# Designing a nanobody against a PTS system IIA subunit

The target is the lactose/cellobiose-specific IIA subunit of the PTS system from Amedibacillus dolichus.

Target sequence: MNGLEEVCFSIISTVGAARSCFVEAIDAILEKNEEKCKNLMKDGDEMMLEGHRAHAQLIAQEACGNNVQCTLLLLHAEDQLMSCETIKIIAEKFIYMYHLNNN

Starting nanobody, numbered sequentially rather than by an antibody scheme: QVQLQESGGGLVQPGGSLTLSCAASGYTFKDNTMGWFRQAPGKENEGVAAISYDGNKPTYADSVKGRFTISRDNAKDTVYLRMNSLKPEDTAIYYCASLVIIERYSRIEIYWGQGTQVTVSS

Predicted structure:
Amino acid sequence: MNGLEEVCFSIISTVGAARSCFVEAIDAILEKNEEKCKNLMKDGDEMMLEGHRAHAQLIAQEACGNNVQCTLLLLHAEDQLMSCETIKIIAEKFIYMYHLNNN
Amino acid sequence: QVQLQESGGGLVQPGGSLTLSCAASGYTFKDNTMGWFRQAPGKENEGVAAISYDGNKPTYADSVKGRFTISRDNAKDTVYLRMNSLKPEDTAIYYCASLVIIERYSRIEIYWGQGTQVTVSS
């Protein structure tokens, strides 16, 4: 497995796990389980940071003139990162609505 | 507020050495990739070296590989560029940079220092 593939799999793995945490956090807050939601959001944030750090390796390579080959695997890693960030924002909105409706 | 302050530039003879330092403040230094960029007169800004948040994964431009070494000290919020075997073509303003991730737009913003002049001349 070459270095680019290794980084891409690292992004997909960590960001995919983070995304699942955020989806489950939405489920938890819809069931009014605030503690479970809070823990899932925290777990998701930790895994998302790992994914961003791996992604930064590719950005650094490109900034130094070391071209990063655009492969289908890289495109998948990029779409997982964007999807995860979007789901996190949505989870935050659900949490906000929960607090508005339960006052 | 991200603040980056370079130091260590100067005039040096070909074949000489310099070490640049960049002190960071106003953000969580240890979360972010750090880099060095340079701009020579009449040329575009180019990335020279970058280093991962934990210091374990350096990356270099081909033109400096084997001559320059990037490192970081997260306890001091400082990144270094050790430059050996300097050549006239290394003459440039060197900028410290921090690659900060902006989550809401899935983008990396680059924050720049003031720059420090390195001149390699006889």
């Amino acid at each position: 497995m070459n270095g680019l593939e290794e980084v891409c799999f690292s992004i997909i793995s960590t960001v995919g796990a983070a995304r699942s945490c955020f989806v489950e956090a939405i489920d938890a807050i819809l069931e009014k389980n605030e503690e479970k939601c809070k823990n899932l959001m925290k777990d998701g944030d930790e895994m998302m940071l790992e994914g961003h750090r791996a992604h930064a390796q590719l950005i650094a390579q490109e900034a130094c003139g070391n071209n990063v080959q655009c492969t289908l695997l890289l495109l998948h890693a990029e779409d997982q990162l964007m999807s995860c960030e979007t789901i996190k924002i949505i989870a935050e909105k659900f949490i906000y609505m929960y607090h508005l409706n339960n006052n | 507020q991200v603040q980056l302050q370079e130091s260590g530039g100067g005039l040096v003879q070909p074949g000489g050495s310099l070490t640049l330092s960049c002190a960071a403040s106003g953000y969580t230094f240890k979360d972010n990739t750090m880099g060095w960029f340079r701009q020579a007169p009449g040329k575009e800004n180019e990335g020279v070296a970058a280093i991962s948040y934990d210091g374990n994964k350096p990356t270099y431009a081909d033109s400096v590989k084997g001559r320059f070494t990037i490192s970081r000290d997260n306890a001091k919020d400082t990144v270094y560029l050790r430059m050996n075997s300097l050549k006239p073509e290394d003459t440039a303003i060197y900028y410290c940079a921090s690659l900060v991730i902006i989550e809401r737009y899935s983008r990396i913003e680059i924050y720049w220092g003031q720059g420090t002049q390195v001149t390699v001349s006889s």

All structures and outcomes here are computed predictions, not measurements.

1. Does Y53→S, in the binder's CDR2, compromise recognition of the target? Yes, predicted recognition suffers. The tyrosine lies against target R53, and with serine the binder can no longer be placed with confidence. The ring probably gives the arginine a surface that serine is too small to supply.

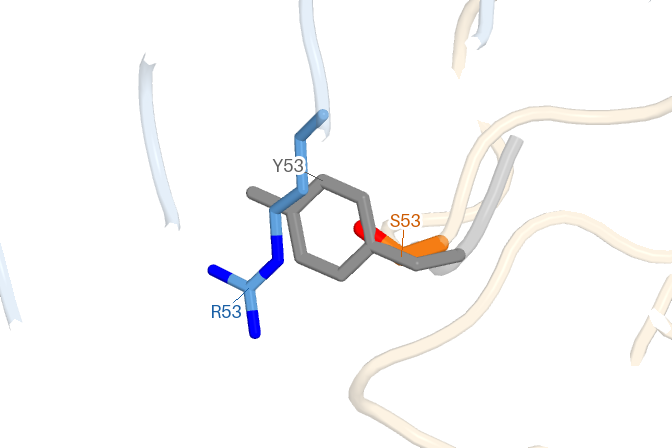
Y53→S beside target R53, with the old side chain in gray, the new one in orange and the target residue in blue. In every panel, a dashed line is a polar contact in that particular model; the text goes by what most predictions agree on, which may be fewer bonds.

2. Is the CDR1 variant D31→G an improvement or a regression? Neither: its predicted binding is on par, so D31 stays. Glycine gives up a salt bridge and only grazes target R53, while binder E103 loses its bridge to target K88. Neither pairing seems essential at this stage.

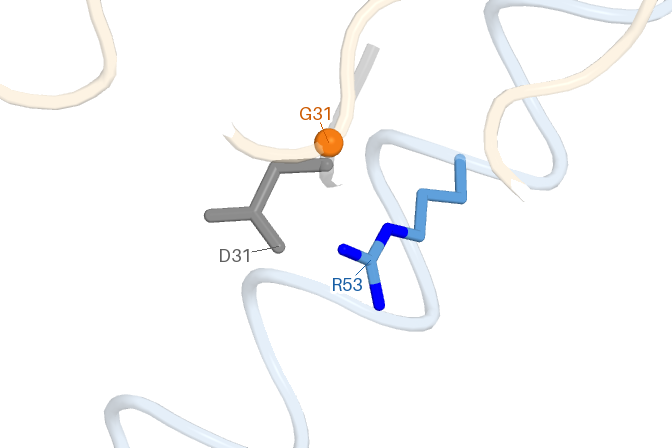
D31→G beside target R53.

3. How should I101→R, in CDR3, rank against the starting design? Above it in predicted binding, and the substitution is carried forward. Like isoleucine, arginine rests against target H52, but it also forms a salt bridge with target E85. Adding a charge pair while preserving the packing probably explains the gain.

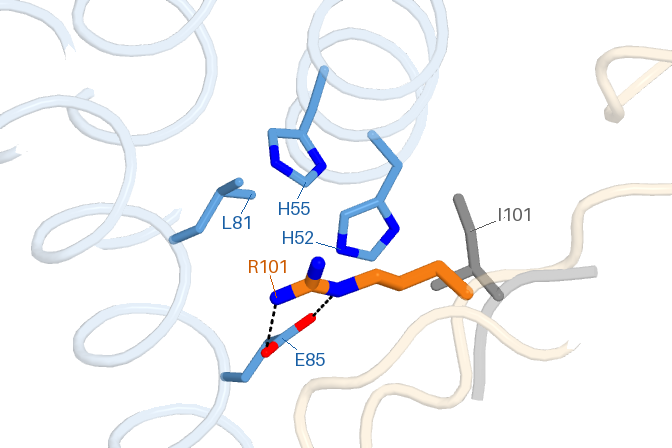
I101→R with target H52, H55, L81 and E85.

4. Would you expect L99→F/E103→Y, both in CDR3, to loosen the binder's hold? No, the predicted hold tightens, and both are kept. F99 retains leucine's contact with target I59 and extends to A63. E103 lay against target M48 and H52 and paired with K88; tyrosine instead spreads across M48, E85, K88 and I89 and hydrogen-bonds to E92. Binder R104 also gains a salt bridge to target E92. The rings seem to cover more surface, though this variant cannot divide the credit.

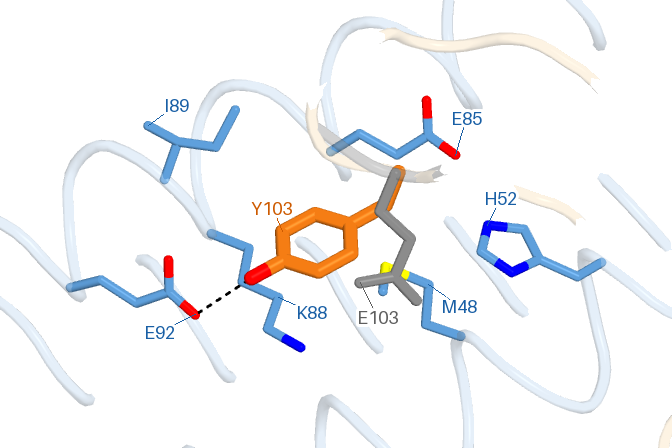
E103→Y with target M48, H52, E85, K88, I89 and E92.

5. Does Y53→F compromise recognition? No, predicted recognition is about the same, and tyrosine stays. Phenylalanine leans on target R53 just as tyrosine does, suggesting that the ring matters more than its hydroxyl.

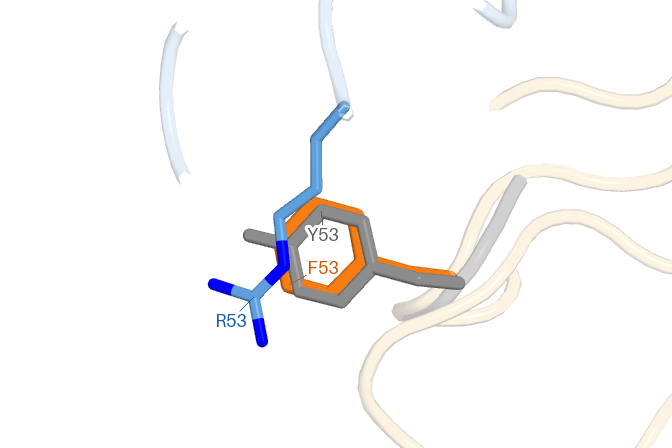
Y53→F beside target R53.

6. Is S106→F, in CDR3, an improvement or a regression over the best design so far? A predicted regression. Serine touches target M82 and hydrogen-bonds to E85. Phenylalanine covers target M82, E85, T86 and I89 but cannot make that bond. Wider contact may not repay the cost of depriving a carboxylate of a polar partner.

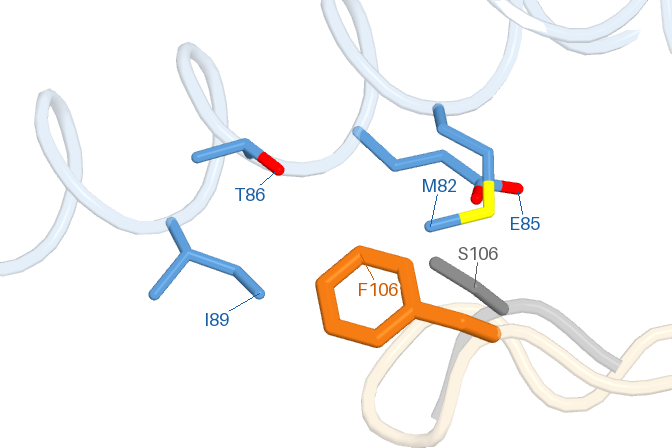
S106→F with target M82, E85, T86 and I89.

7. How should A50→K/R101→Q rank against the best design so far? Far below it in predicted binding, with no reliable placement on the target. Lysine puts a long, charged chain where CDR2's small A50 meets target A60. Glutamine removes the charge that paired binder R101 with target E85. Either could be responsible.

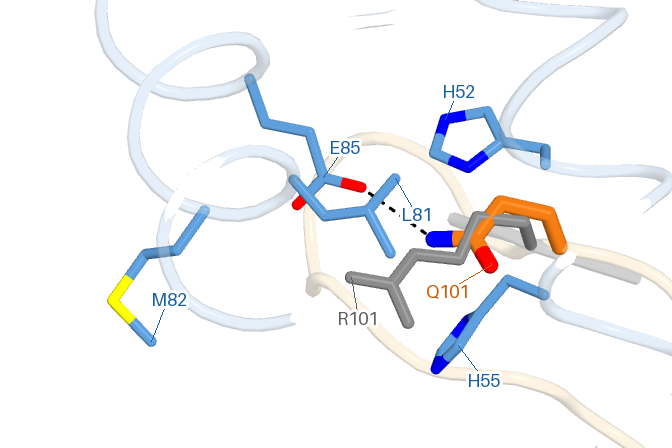
R101→Q with target H52, H55, L81, M82 and E85.

8. Would you expect R104→N/S106→Y, both in CDR3, to loosen the hold? Yes, the modelled hold loosens sharply. Asparagine loses the salt bridge to target E92 and finds no lasting partner. Tyrosine still touches target M82 but drops serine's hydrogen bond to E85. Two polar links vanish together, so neither takes the blame alone.

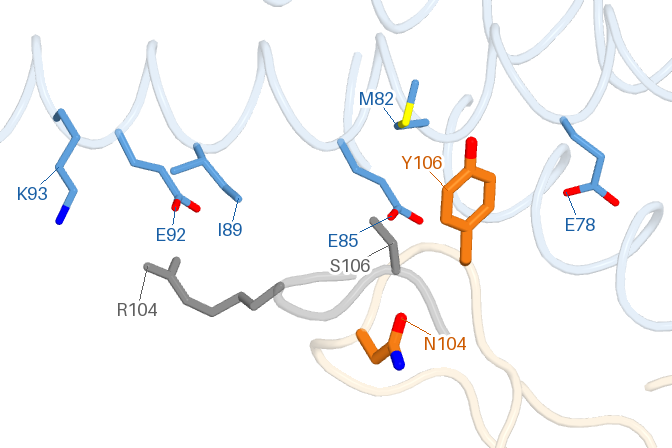
R104→N/S106→Y with target E78, M82, E85, I89, E92 and K93.

9. Does R101→K compromise recognition? Yes, predicted recognition is badly compromised. Lysine keeps the contact with target H52 and the bridge to E85, but misses L81. Binder Y103 also loses its contacts with target K88, I89 and E92. Charge alone appears insufficient: arginine's longer reach and flat tip may help position the loop.

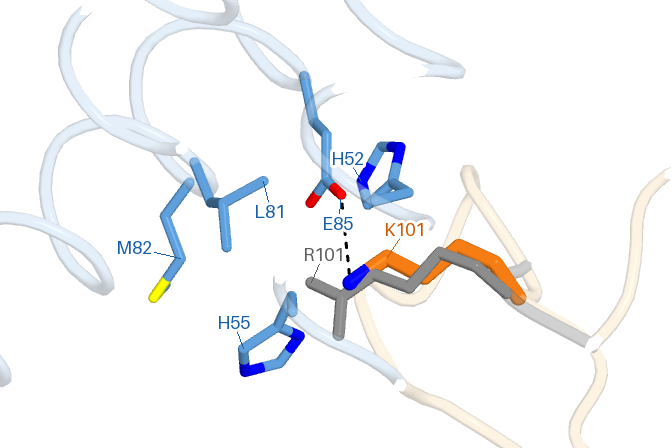
R101→K with target H52, H55, L81, M82 and E85.

10. Is A50→W an improvement or a regression? A large predicted regression. Alanine sits directly against target A60, and tryptophan leaves the binder without a dependable pose. There is probably too little room here for a bulky ring.

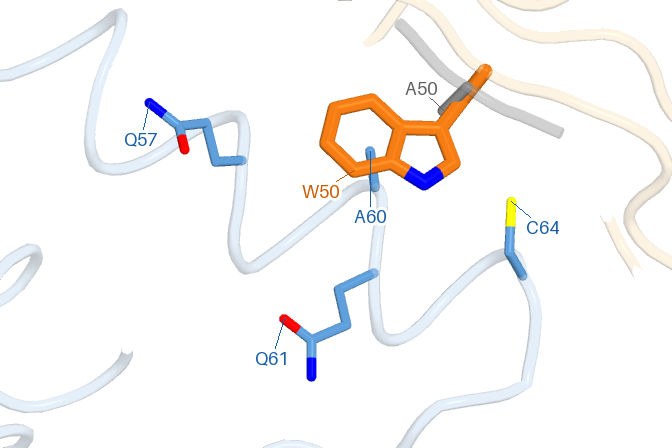
A50→W with target Q57, A60, Q61 and C64.

11. Where should Y103→G rank against the best design so far? Below it in computed binding. Glycine maintains none of tyrosine's contacts with target M48, E85, K88, I89 and E92. Since binder F99 is still present, this suggests that the tyrosine contributes in its own right.

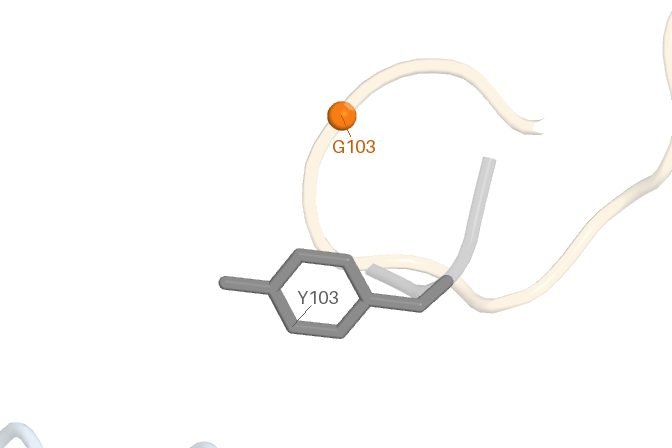
Y103→G, with the old binder laid onto the new pose and no target residue close enough to draw.

12. Would you expect Y53→D to loosen the hold? Yes, the predicted hold is much looser. Aspartate stays against target R53 and even forms a salt bridge with it, but binder D31 loses its own bridge to that arginine, and binder R104 loses its bridge to target E92. The two aspartates may be competing for one partner.

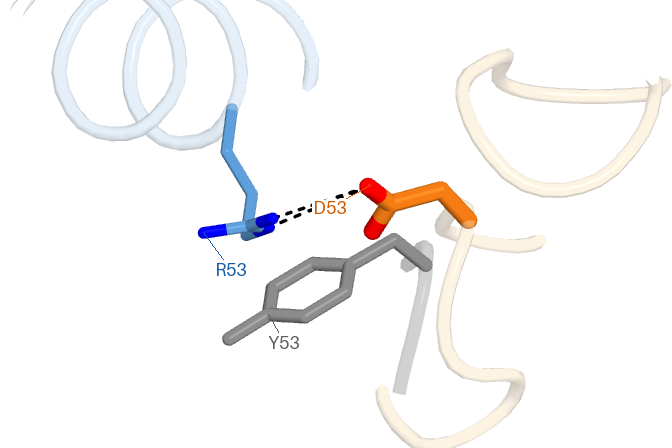
Y53→D beside target R53.

13. Does A50→E/S106→N compromise recognition? Yes, severely in the prediction, which yields no trustworthy pose. Glutamate may crowd target A60, while asparagine may disturb the fit that serine has with target M82 and E85. Their effects cannot be separated here.

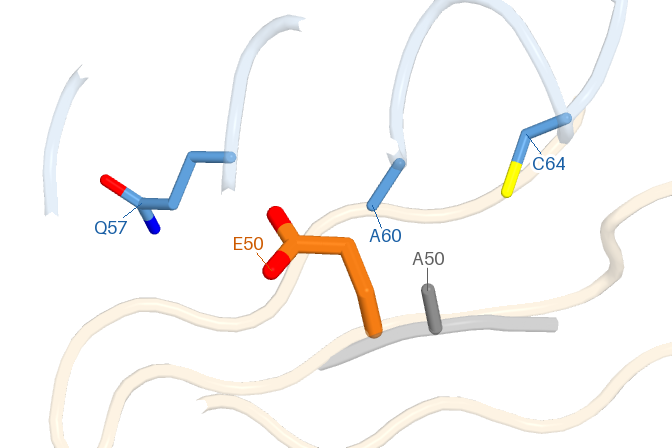
A50→E with target Q57, A60 and C64.

14. Is Y103→R an improvement or a regression? A large regression in predicted binding. Tyrosine's broad contact shrinks to a brush with target E85, and binder S106 loses its hydrogen bond to that residue. Despite the nearby glutamates, this patch seems to prefer a ring to a positive charge, perhaps because it also holds target M48, I89 and the positive K88.

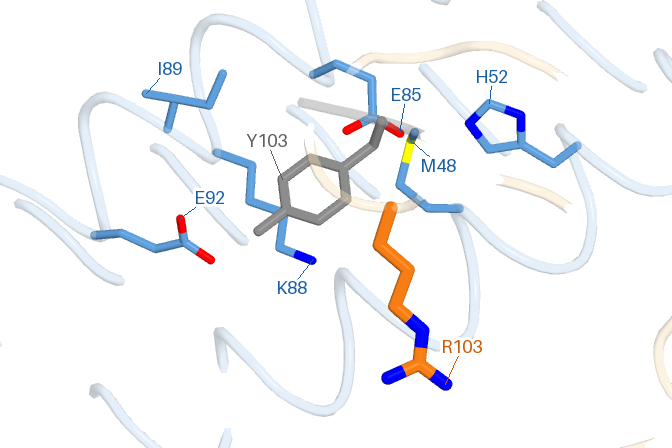
Y103→R with target M48, H52, E85, K88, I89 and E92.

15. How should Y53→H/Y103→A rank against the best design so far? Below it in modelled binding. Histidine preserves the contact with target R53, whereas alanine keeps only target E85 among Y103's partners. That loss fits the glycine result at binder position 103, although histidine may also play a part.

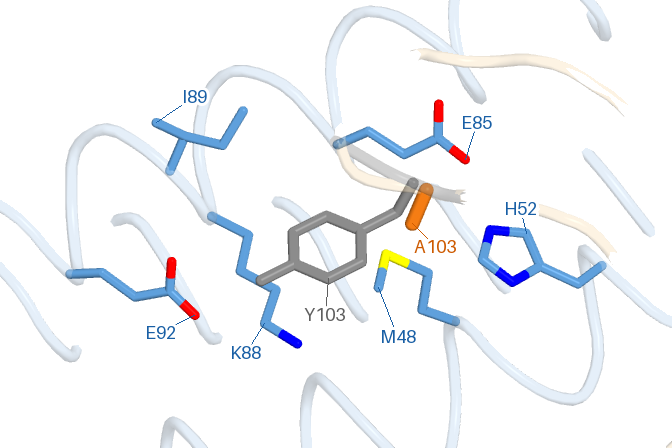
Y103→A with target M48, H52, E85, K88, I89 and E92.

16. Would you expect R101→I/Y103→R to loosen the hold? Yes, it is predicted to loosen. Isoleucine keeps target H52 but loses L81 and the bridge to E85. R103 leaves tyrosine's patch and hydrogen-bonds to the backbone of target D45. The contacts do not explain why the setback is smaller than with Y103→R alone.

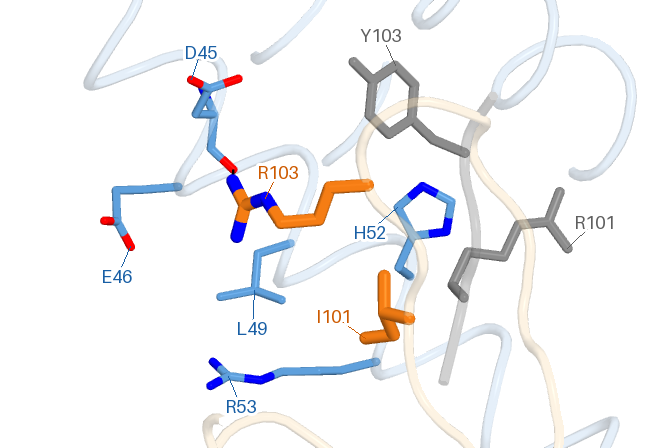
R101→I/Y103→R, with the old binder laid onto the new pose, near target D45, E46, L49, H52 and R53.

17. Does I108→E, in CDR3, compromise recognition? No, predicted recognition improves, making this the best design so far. Both side chains rest against target I59, and glutamate gains no salt bridge or hydrogen bond to the target. The contacts leave this gain unexplained.

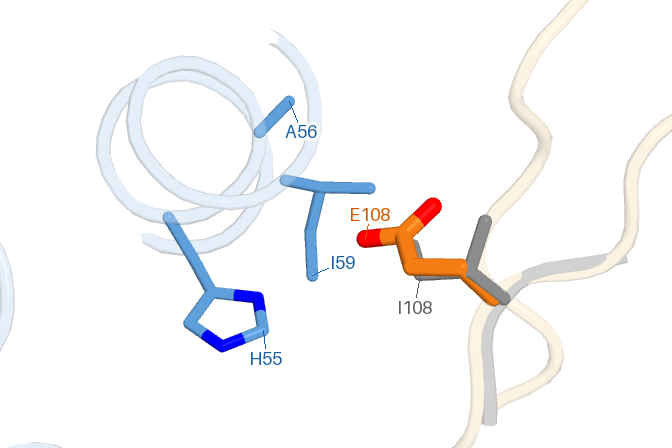
I108→E with target H55, A56 and I59.

18. Is A50→N an improvement or a regression? A predicted regression. Asparagine still touches target A60 and adds a hydrogen bond to its backbone, but binder K57 and T59 lose contact with target Q57 and Q61, respectively. Even modest extra bulk may nudge CDR2 away.

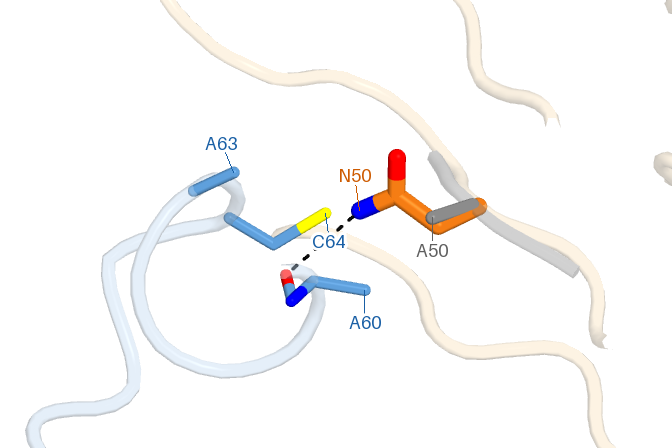
A50→N with target A60, A63 and C64.

19. How should T59→R, in CDR2, rank against the best design so far? Below it in predicted binding. Threonine lies against target Q61 and C64, whereas arginine meets A60 and Q61. Binder Y60 also loses its backbone hydrogen bond to target N66, so the longer side chain probably disturbs the neighboring fit.

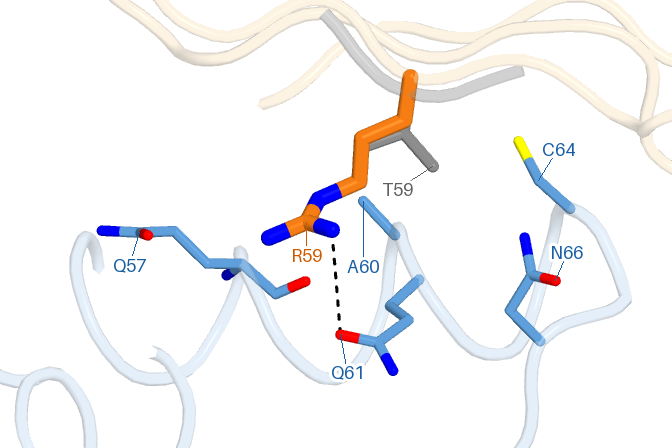
T59→R with target Q57, A60, Q61, C64 and N66.

The best design overall carries L99→F/I101→R/E103→Y/I108→E, all in CDR3. It is predicted to bind far better than the starting nanobody, with moderate confidence in the modelled interface.

Final sequence: QVQLQESGGGLVQPGGSLTLSCAASGYTFKDNTMGWFRQAPGKENEGVAAISYDGNKPTYADSVKGRFTISRDNAKDTVYLRMNSLKPEDTAIYYCASFVRIYRYSREEIYWGQGTQVTVSS

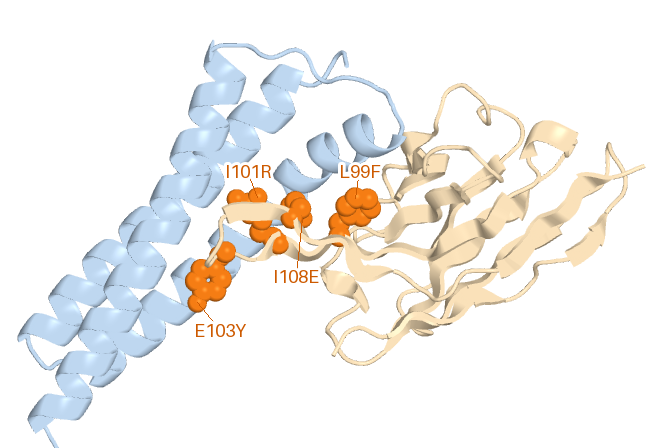
The final complex, with the target in pale blue, the binder in pale orange and the side chains that differ from the start as orange spheres.

So what does this target want from a binder? In CDR3, the predictions favor packing combined with polar partners for target E85 and E92. That means arginine rather than lysine or isoleucine at binder position 101, tyrosine at 103 and a small hydrogen-bonding serine at 106. Binder F99 covers target I59 and A63, and binder R104 pairs with target E92, though neither was tested alone. Glutamate is favored over isoleucine at 108, for unclear reasons.

In CDR2, the predictions favor a small alanine at 50, a tyrosine or phenylalanine ring at 53 to meet target R53, and threonine over arginine at 59. The framework joins in through F37, G47 and Y60, which meet target A63 and N66 and were never varied.

The predictions argue against enlarging binder positions 50 and 106, or replacing the rings at 53 and 103 with small or charged side chains. They also caution against adding a salt bridge or hydrogen bond at the expense of contacts already in place.